The starting design is a 113-residue nanobody that lies along a helix of its target, a bacterial HTH LysR-type domain-containing protein.

The target sequence: MEGLEIHCKVWLEREGKVVFGRGRLELLKGIQEYGSLAETARHLGMSYRAAWGRLKSSEDRLGLKLVEKVAGRGRGQRLNLTPLSQKLLQAFEELEQELTALLAARKARFDQHLDSLNNPIC

The starting nanobody: QVQLQESGGGLVQAGGSLRLSCAASGNISRMKTIGWYRQAPGKEREFVAAISASGIPFYADSVKGRFTISRDNAKNTVYLQMNSLKPEDTAVYYCASLIFRYWGQGTQVTVSS

Computed backbone of the complex, before any changes:
């Protein structure tokens, strides 16, 4: 099937509840870049309350802190990723990248099945 | 921000070998899984091989056993060793960053019978 692309979604669950996935990954990456949940939420097109709720739910379900407040340059506090969340972010990105490569490698096999559907007499 | 530069293409007889290189430059902290695609005239671009940051390789079925992908993280370079080349391997080969959907200018590989 020409022009089709295979994509996947992957997430982590604990006891049937989502604890981490692409959306939370984007929150952590934004916090790492901007040091601010409010700025991150703005860039992702979501309310501060929604962003906070997602981050908090992940922390509660993991039983671990994902961000920490630290003294920043100038005025106010900065948010940083905890060492655990840095490792989680890296591991999850690598998983996503390897899944993407696997799907690309298997595309031809998948297309052979769809070619049979396009030729039902065969 | 990131540039991928392919090299190593050329003309080779069937049964011969070539080694392609993909050098990454710019902000390379964002490069993790690098792969190769190829496109022959009038055909869709197709996946050839990819290698993860940790060195796990992935191959299209059409090249397994003939092509080997490897990486040198110190040089930020990915290599594609192409052995037992066939005329059907003739294409422009593109180095690509799969997650960022970014690729280079391509290098021509021509396999004559």
């Amino acid at each position: 099937m020409e022009g089709l692309e295979i994509h996947c979604k992957v997430w982590l669950e604990r006891e049937g509840k989502v604890v981490f996935g692409r959306g939370r990954l984007e929150l952590l990456k934004g916090i790492q870049e901007y040091g601010s949940l409010a700025e991150t939420a703005r860039h992702l097109g979501m309310s501060y309350r929604a962003a906070w709720g997602r981050l908090k739910s992940s922390e509660d379900r993991l039983g671990l802190k994902l961000v920490e407040k630290v003294a920043g340059r100038g005025r106010g506090q900065r948010l940083n990723l905890t060492p655990l969340s840095q490792k989680l972010l890296q591991a999850f990105e690598e998983l996503e990248q390897e899944l993407t490569a696997l799907l690309a490698a298997r595309k031809a096999r998948f297309d052979q099945h769809l070619d049979s559907l396009n030729n039902p007499i065969c | 921000q990131v540039q991928l530069q392919e090299s190593g293409g050329g003309l080779v007889q069937a049964g011969g070998s070539l080694r392609l290189s993909c050098a990454a430059s710019g902000n390379i902290s964002r490069m993790k899984t690098i792969g190769w695609y190829r496109q022959a005239p009038g055909k869709e671009r197709e996946f050839v091989a990819a290698i993860s940051a940790s060195g796990i390789p992935f191959y299209a079925d059409s090249v397994k056993g003939r092509f080997t992908i490897s990486r040198d993280n110190a040089k930020n370079t990915v290599y594609l060793q192409m052995n037992s080349l066939k005329p059907e391997d003739t294409a422009v080969y593109y180095c690509a960053s799969l997650i960022f959907r970014y690729w280079g200018q391509g290098t021509q590989v021509t396999v004559s019978s």

Residues are numbered sequentially along each chain, not by an antibody scheme. The binder's T33, S52 and S54 hydrogen-bond to Q97, E98 and E94 on the target helix, while its F47, F58, L98 and I99 cover the stretch from target Q97 to A105. In the framework, D61 forms a salt bridge with target R109. Structures and binding changes alike are computed rather than measured, reflecting how a prediction model judges each interface.

What happens with S29→Y + P57→T, where neither old residue keeps steady contact with the target? Computed binding goes up, and this candidate becomes the running best. The new residues make no lasting contact either, so the contacts don't explain the gain.

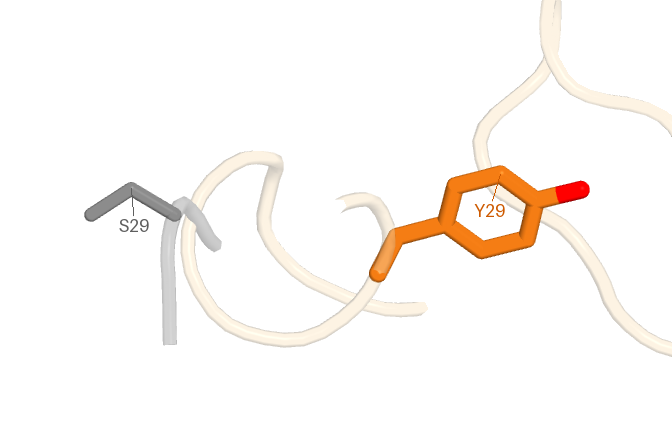
S29→Y, with the old side chain gray and the new one orange; target residues are blue in close-ups, though none is near enough to appear here. These views use one predicted model apiece and draw its polar contacts as dashes; a bond that most other predictions lack is treated as absent in the text.

How about K32→S + T33→S + S54→K + L98→Q? K32 grazes target E93 and Q97, T33 hydrogen-bonds to Q97, S54 bonds to target E94 and E98, and L98 rests on target T100 and A101. Predicted binding is far weaker, with no reliable placement of the nanobody. Disturbing polar and nonpolar contacts together may remove too much support.

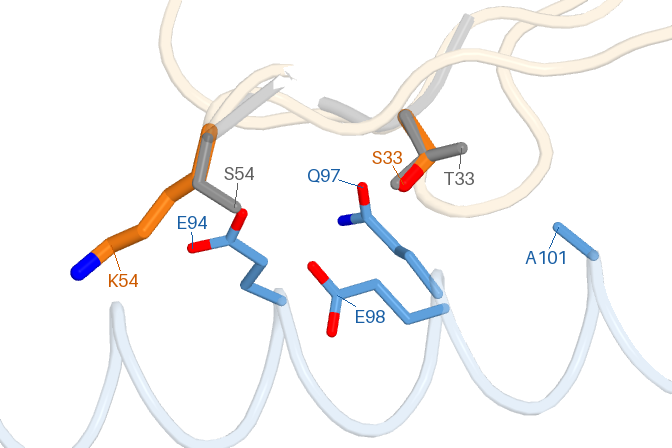
T33→S and S54→K beside target E94, Q97, E98 and A101.

What do the smaller side chains of A50→S + S54→G + Y59→A + I99→V do, with only position 50 growing? A50 and Y59 brush target A101 and A105, S54 bonds to the target's glutamates, and I99 leans on target Q97. This candidate is predicted to bind far worse, and its pose is uncertain. Glycine lacks serine's hydrogen-bonding hydroxyl, one possible cost among several.

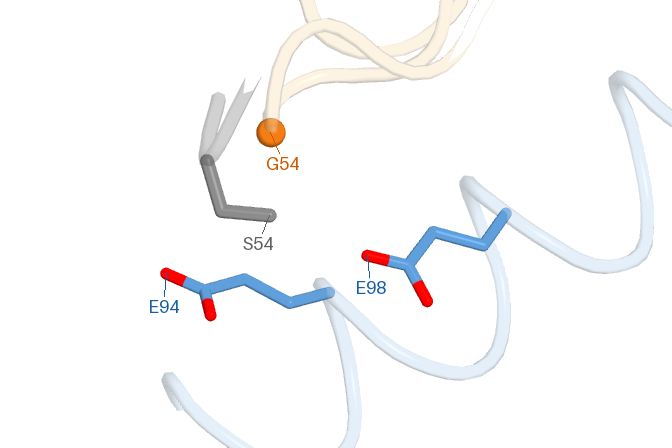
S54→G next to target E94 and E98.

Where does M31→L + S54→R + F58→K lead? Besides S54's bonds, this involves M31's backbone hydrogen bond with target Q97 and F58's seat on target E98, A101 and L102. Computed binding drops sharply, and no convincing pose emerges. Lysine is plausibly a poor replacement for a ring covering alanine and leucine.

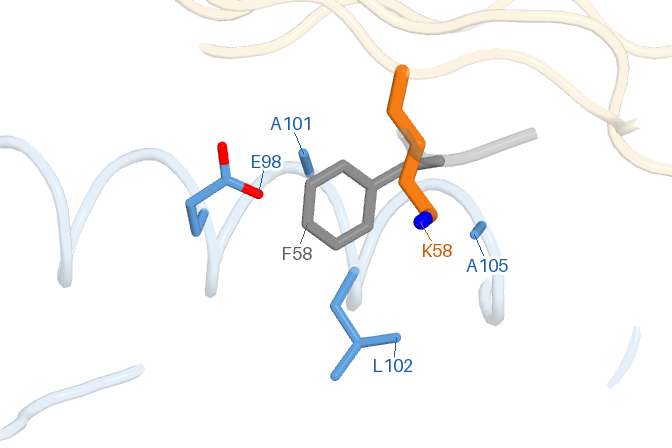
F58→K near target E98, A101, L102 and A105.

How does A53→K + L98→Q fare, given that A53 just reaches target E94 and L98 sits against target T100 and A101? The pair is predicted to be strongly deleterious, leaving no dependable pose. Lysine may be too long for its spot despite the nearby negative charge, or glutamine too polar to stand in for leucine.

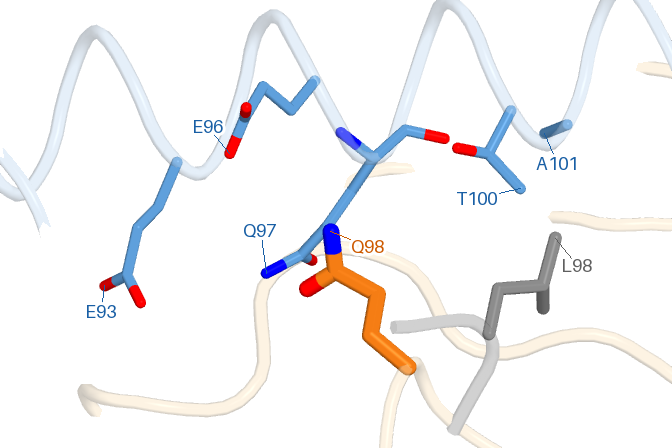
L98→Q with target E93, E96, Q97, T100 and A101.

And T33→V + L98→T, at the residues that bond to target Q97 and cover target T100 and A101? Predicted binding is much weaker, and the complex is unresolved. Valine keeps threonine's shape without its hydroxyl, while threonine is shorter and more polar than leucine. Either loss could matter.

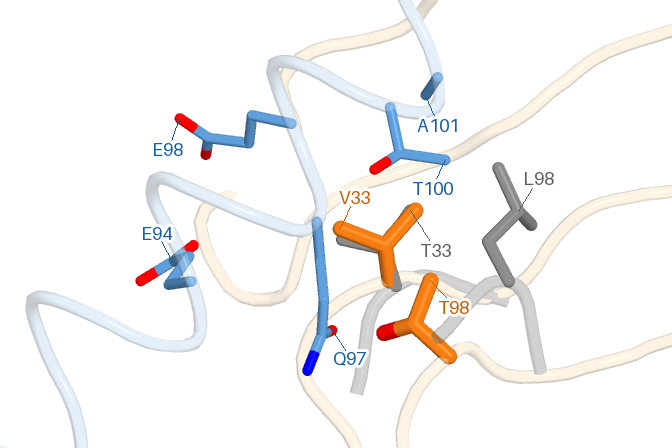
L98→T and T33→V around target Q97, T100 and A101.

What comes of T33→I + F58→W + L98→S? T33 holds target Q97, while F58 and L98 both meet the helix around target A101. Computed binding falls a long way, with no trustworthy pose to inspect. Serine probably gives up nonpolar contact, and the larger residues may fit badly, but the effects can't be separated.

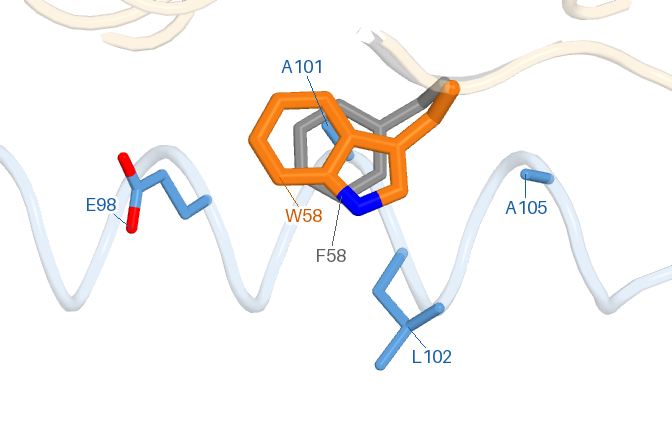
F58→W beside target E98, A101, L102 and A105.

What about T33→L + S52→T + A53→S? T33 hydrogen-bonds to target Q97, S52 bonds to target E94 and E98, and A53 skims E94. This candidate is predicted to bind far better and becomes the running best.

L33 now lies across target Q97, T100 and A101, S53 takes over hydrogen bonding to Q97, and T52 keeps the bond to E94 while pressing on Q97. Elsewhere, the binder's I56 and I99 reach target E98 and T100, and its R101 bonds to target H7, though S54 and L98 shed some contacts. A likely reading is a division of labor: leucine covers a largely nonpolar patch while serine satisfies the glutamine's amide.

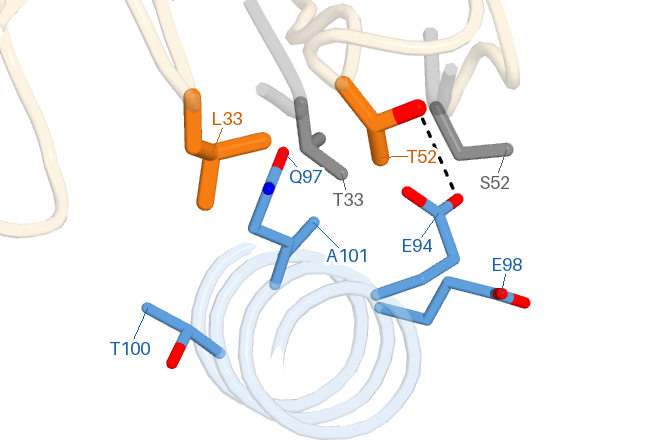
T33→L and S52→T against target E94, Q97, E98, T100 and A101.

How does this design respond to F58→W + L98→D? F58 covers target E98, A101 and L102, and L98 now only brushes target T100 and A104. Predicted binding is far weaker. W58 stays on A101 and L102 but loses E98, D98 finds no steady partner, and the binder's R101 leaves target H7 and sits near the like-charged target R22. Aspartate may be unwelcome beside an acidic helix, and the bigger ring may shift the fit.

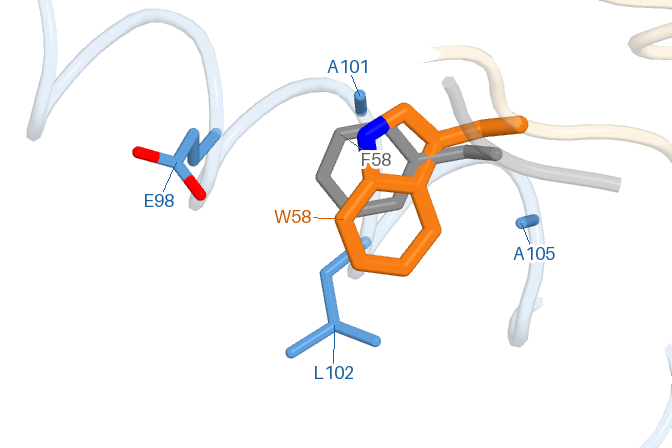
F58→W facing target E98, A101, L102 and A105.

What follows from L33→N + T52→Y + F58→I + R101→H? L33 and F58 lie on the helix around target A101, while T52 and R101 bond to target E94 and H7. The set is predicted to be highly deleterious and yields no settled pose. Lost nonpolar cover and crowding by tyrosine are both plausible causes.

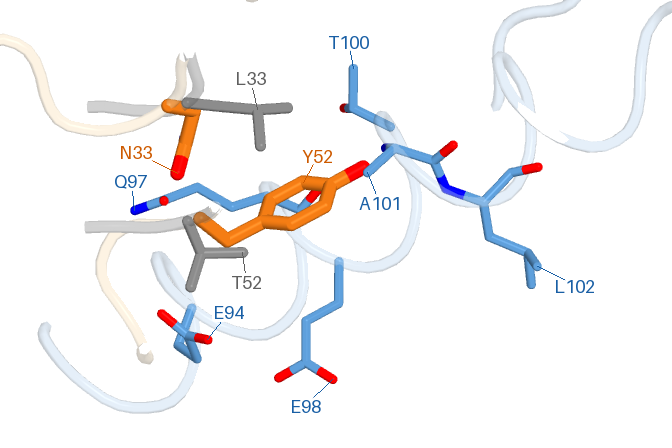
T52→Y and L33→N near target E94, Q97, T100 and A101.

What is the effect of the aromatic pair L33→W + S54→Y, replacing the leucine on target Q97, T100 and A101 and the serine bonded to target E94? Computed binding goes down steeply, and the nanobody's position becomes uncertain. One or both rings may be too bulky so close to the helix.

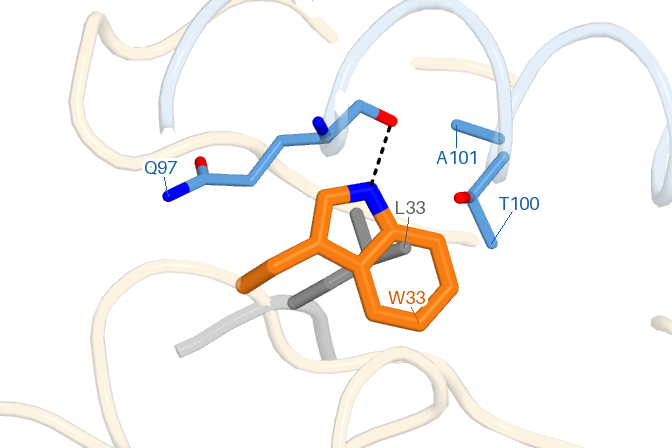
L33→W with target Q97, T100 and A101.

How does S54→G + F58→P + I99→V + R101→L turn out? S54 and R101 bond to target E94 and H7, F58 covers the patch around target L102, and I99 touches target Q97 and T100. The candidate is predicted to bind much worse, without a credible pose. It probably strips away too many hydrogen-bonding groups and too much surface, and proline may also distort the backbone.

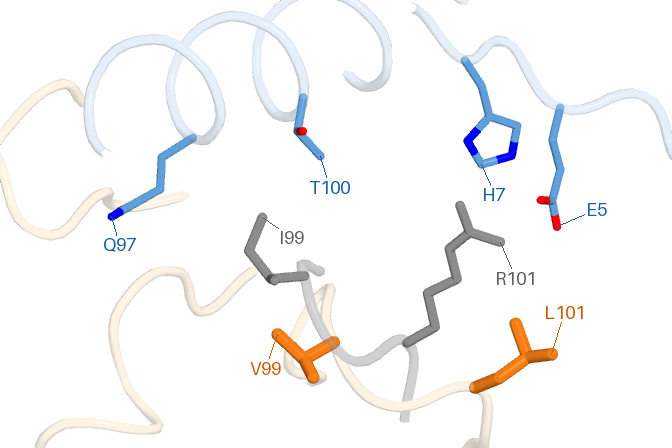
R101→L and I99→V beside target E5, H7, Q97 and T100.

What of T52→K + F58→W + L98→N + I99→L? T52 bonds to target E94, F58 and I99 rest on the helix, and L98 lightly meets target T100 and A104. Predicted binding is far weaker, and no clear arrangement forms. Lysine could complement the target's glutamates, but position 52 may have room only for a short side chain, and the other substitutions could be as much to blame.

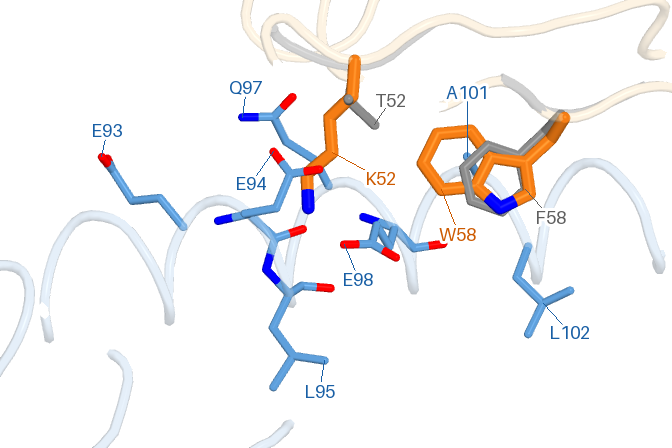
F58→W and T52→K among target E94, Q97, E98, A101 and L102.

What does K32→R + L33→K + I99→L bring? K32 now forms a salt bridge with target E93 but sits near the positive target K29, and L33 and I99 share target Q97 and T100. Computed binding plunges, leaving the pose in doubt. The likeliest suspect is the charge placed on leucine's largely nonpolar site, though it isn't tested alone.

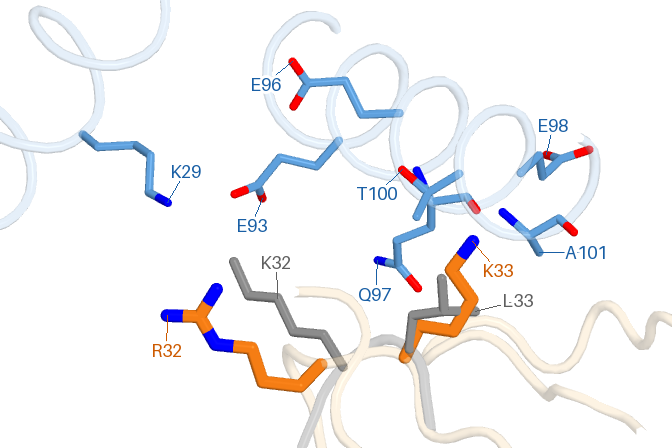
L33→K and K32→R with target K29, E93, Q97, T100 and A101.

And L33→N + T52→N + S53→A + F58→V? L33 and F58 flank target A101, while T52 and S53 bond to target E94 and Q97. The combination is predicted to be severely deleterious, with no firm placement. Alanine cannot supply serine's side-chain hydrogen bond, and N33 and V58 offer less nonpolar surface, so both kinds of contact probably suffer.

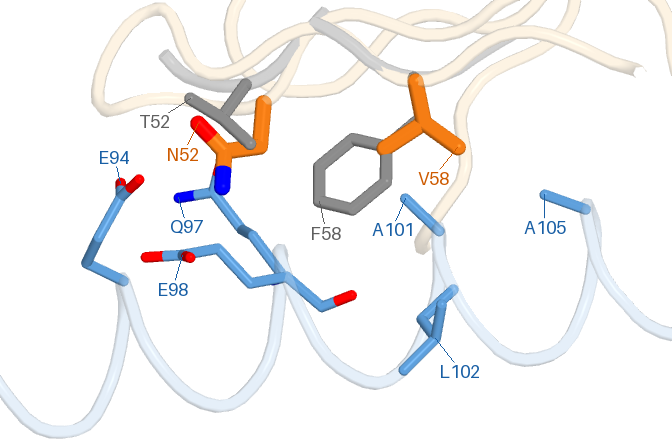
F58→V and T52→N near target E94, Q97, E98, A101 and L102.

How does K32→G + S54→R + I56→K + F100→Y play out? K32 lies near target E93 and K29, S54 bonds to target E94, I56 rests on target E98, and F100 has no steady partner. Predicted binding is stronger, making this the running best.

K56 adds a salt bridge to E98 while still lying against it, R54 leans on E94, and G32 just grazes target Q97. The interface also spreads: Y100 hydrogen-bonds to target E26, the binder's R30 forms a salt bridge with that glutamate, and its Y29 meets target E33. Positive charge facing acidic residues probably helps, as may removing the lysine near target K29. S54→R also appeared in an earlier losing candidate, so its surroundings or companion substitutions seem to matter.

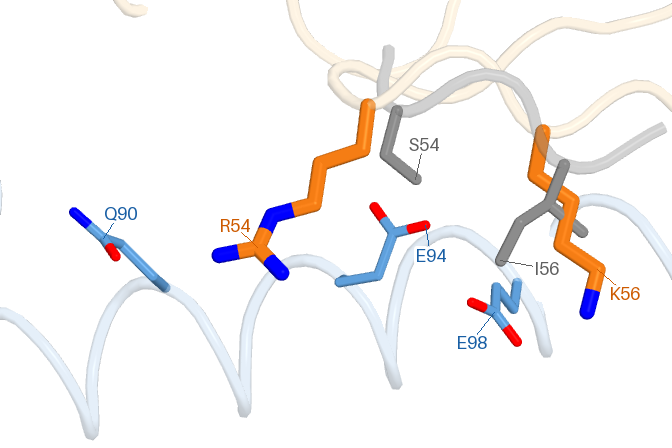
I56→K and S54→R beside target Q90, E94 and E98.

What changes with Y29→N + R54→K + F58→L + Y100→Q? Y29 and R54 lie against target E33 and E94, F58 covers target E98, A101 and L102, and Y100 bonds to target E26. Computed binding goes down. N29 hydrogen-bonds to E33 and L58 contacts target A101 and A105, but K54 and Q100 only skim target E94 and R22, and the binder's R30 loses its salt bridge. Letting go of target E26 and L102 may outweigh the gains, which include a salt bridge from K56 to target E94.

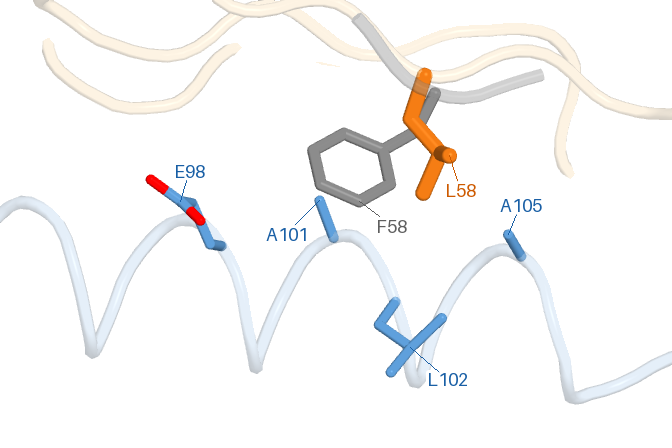
F58→L with target E98, A101, L102 and A105.

What results from R30→H + L33→M, where R30 pairs with target E26 and L33 lies on target Q97, T100 and A101? The candidate is predicted to bind worse than the running best. M33 touches the same residues as leucine, but H30 makes no lasting contact, and the binder's Y29 and Y100 now engage target K29. The lost salt bridge is a likely cost, since histidine is shorter and mostly uncharged, though methionine's flexibility may contribute.

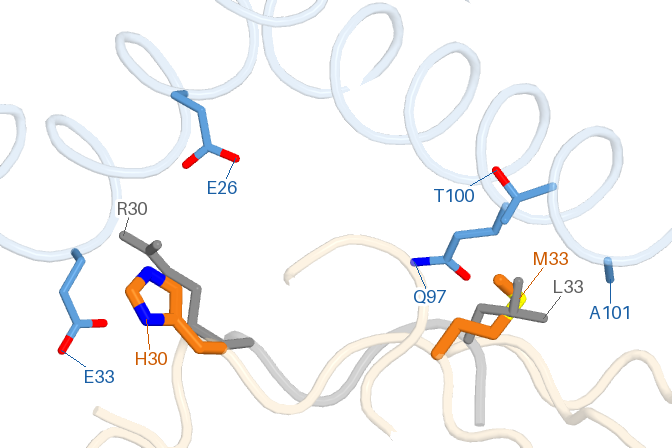
L33→M and R30→H with target E26, E33, Q97, T100 and A101.

The best design overall carries S29→Y + K32→G + T33→L + S52→T + A53→S + S54→R + I56→K + P57→T + F100→Y. Its modelled interface is confident, and it is predicted to bind far better than the start.

Its sequence: QVQLQESGGGLVQAGGSLRLSCAASGNIYRMGLIGWYRQAPGKEREFVAAITSRGKTFYADSVKGRFTISRDNAKNTVYLQMNSLKPEDTAVYYCASLIYRYWGQGTQVTVSS

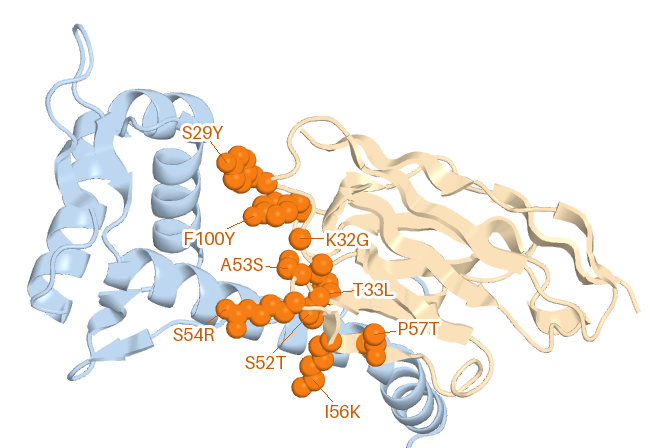
The final complex, with the target pale blue, the binder pale orange and side chains that differ from the start as orange spheres.

The predictions favor a binder with a nonpolar center over the target helix from Q97 to A105: leucine at binder position 33, phenylalanine at 47 and 58, and L98 and I99 alongside. Around it they favor short hydroxyl side chains at 52 and 53 for target E94 and Q97, and long positive ones at 54 and 56 for target E94 and E98. At the edges, the binder's R30 and Y100 hold target E26, N27 and Y29 meet target E33, R101 bonds to target H7, and D61 pairs with target R109.

They disfavor charged or very bulky residues at binder position 33, large ones at 52, polar ones at 98, and every replacement tried for F58 or I99. All substitutions came in groups, so these are patterns rather than isolated effects, but they point to keeping the center snug and nonpolar and placing positive charge at the rim, within reach of the target's glutamates.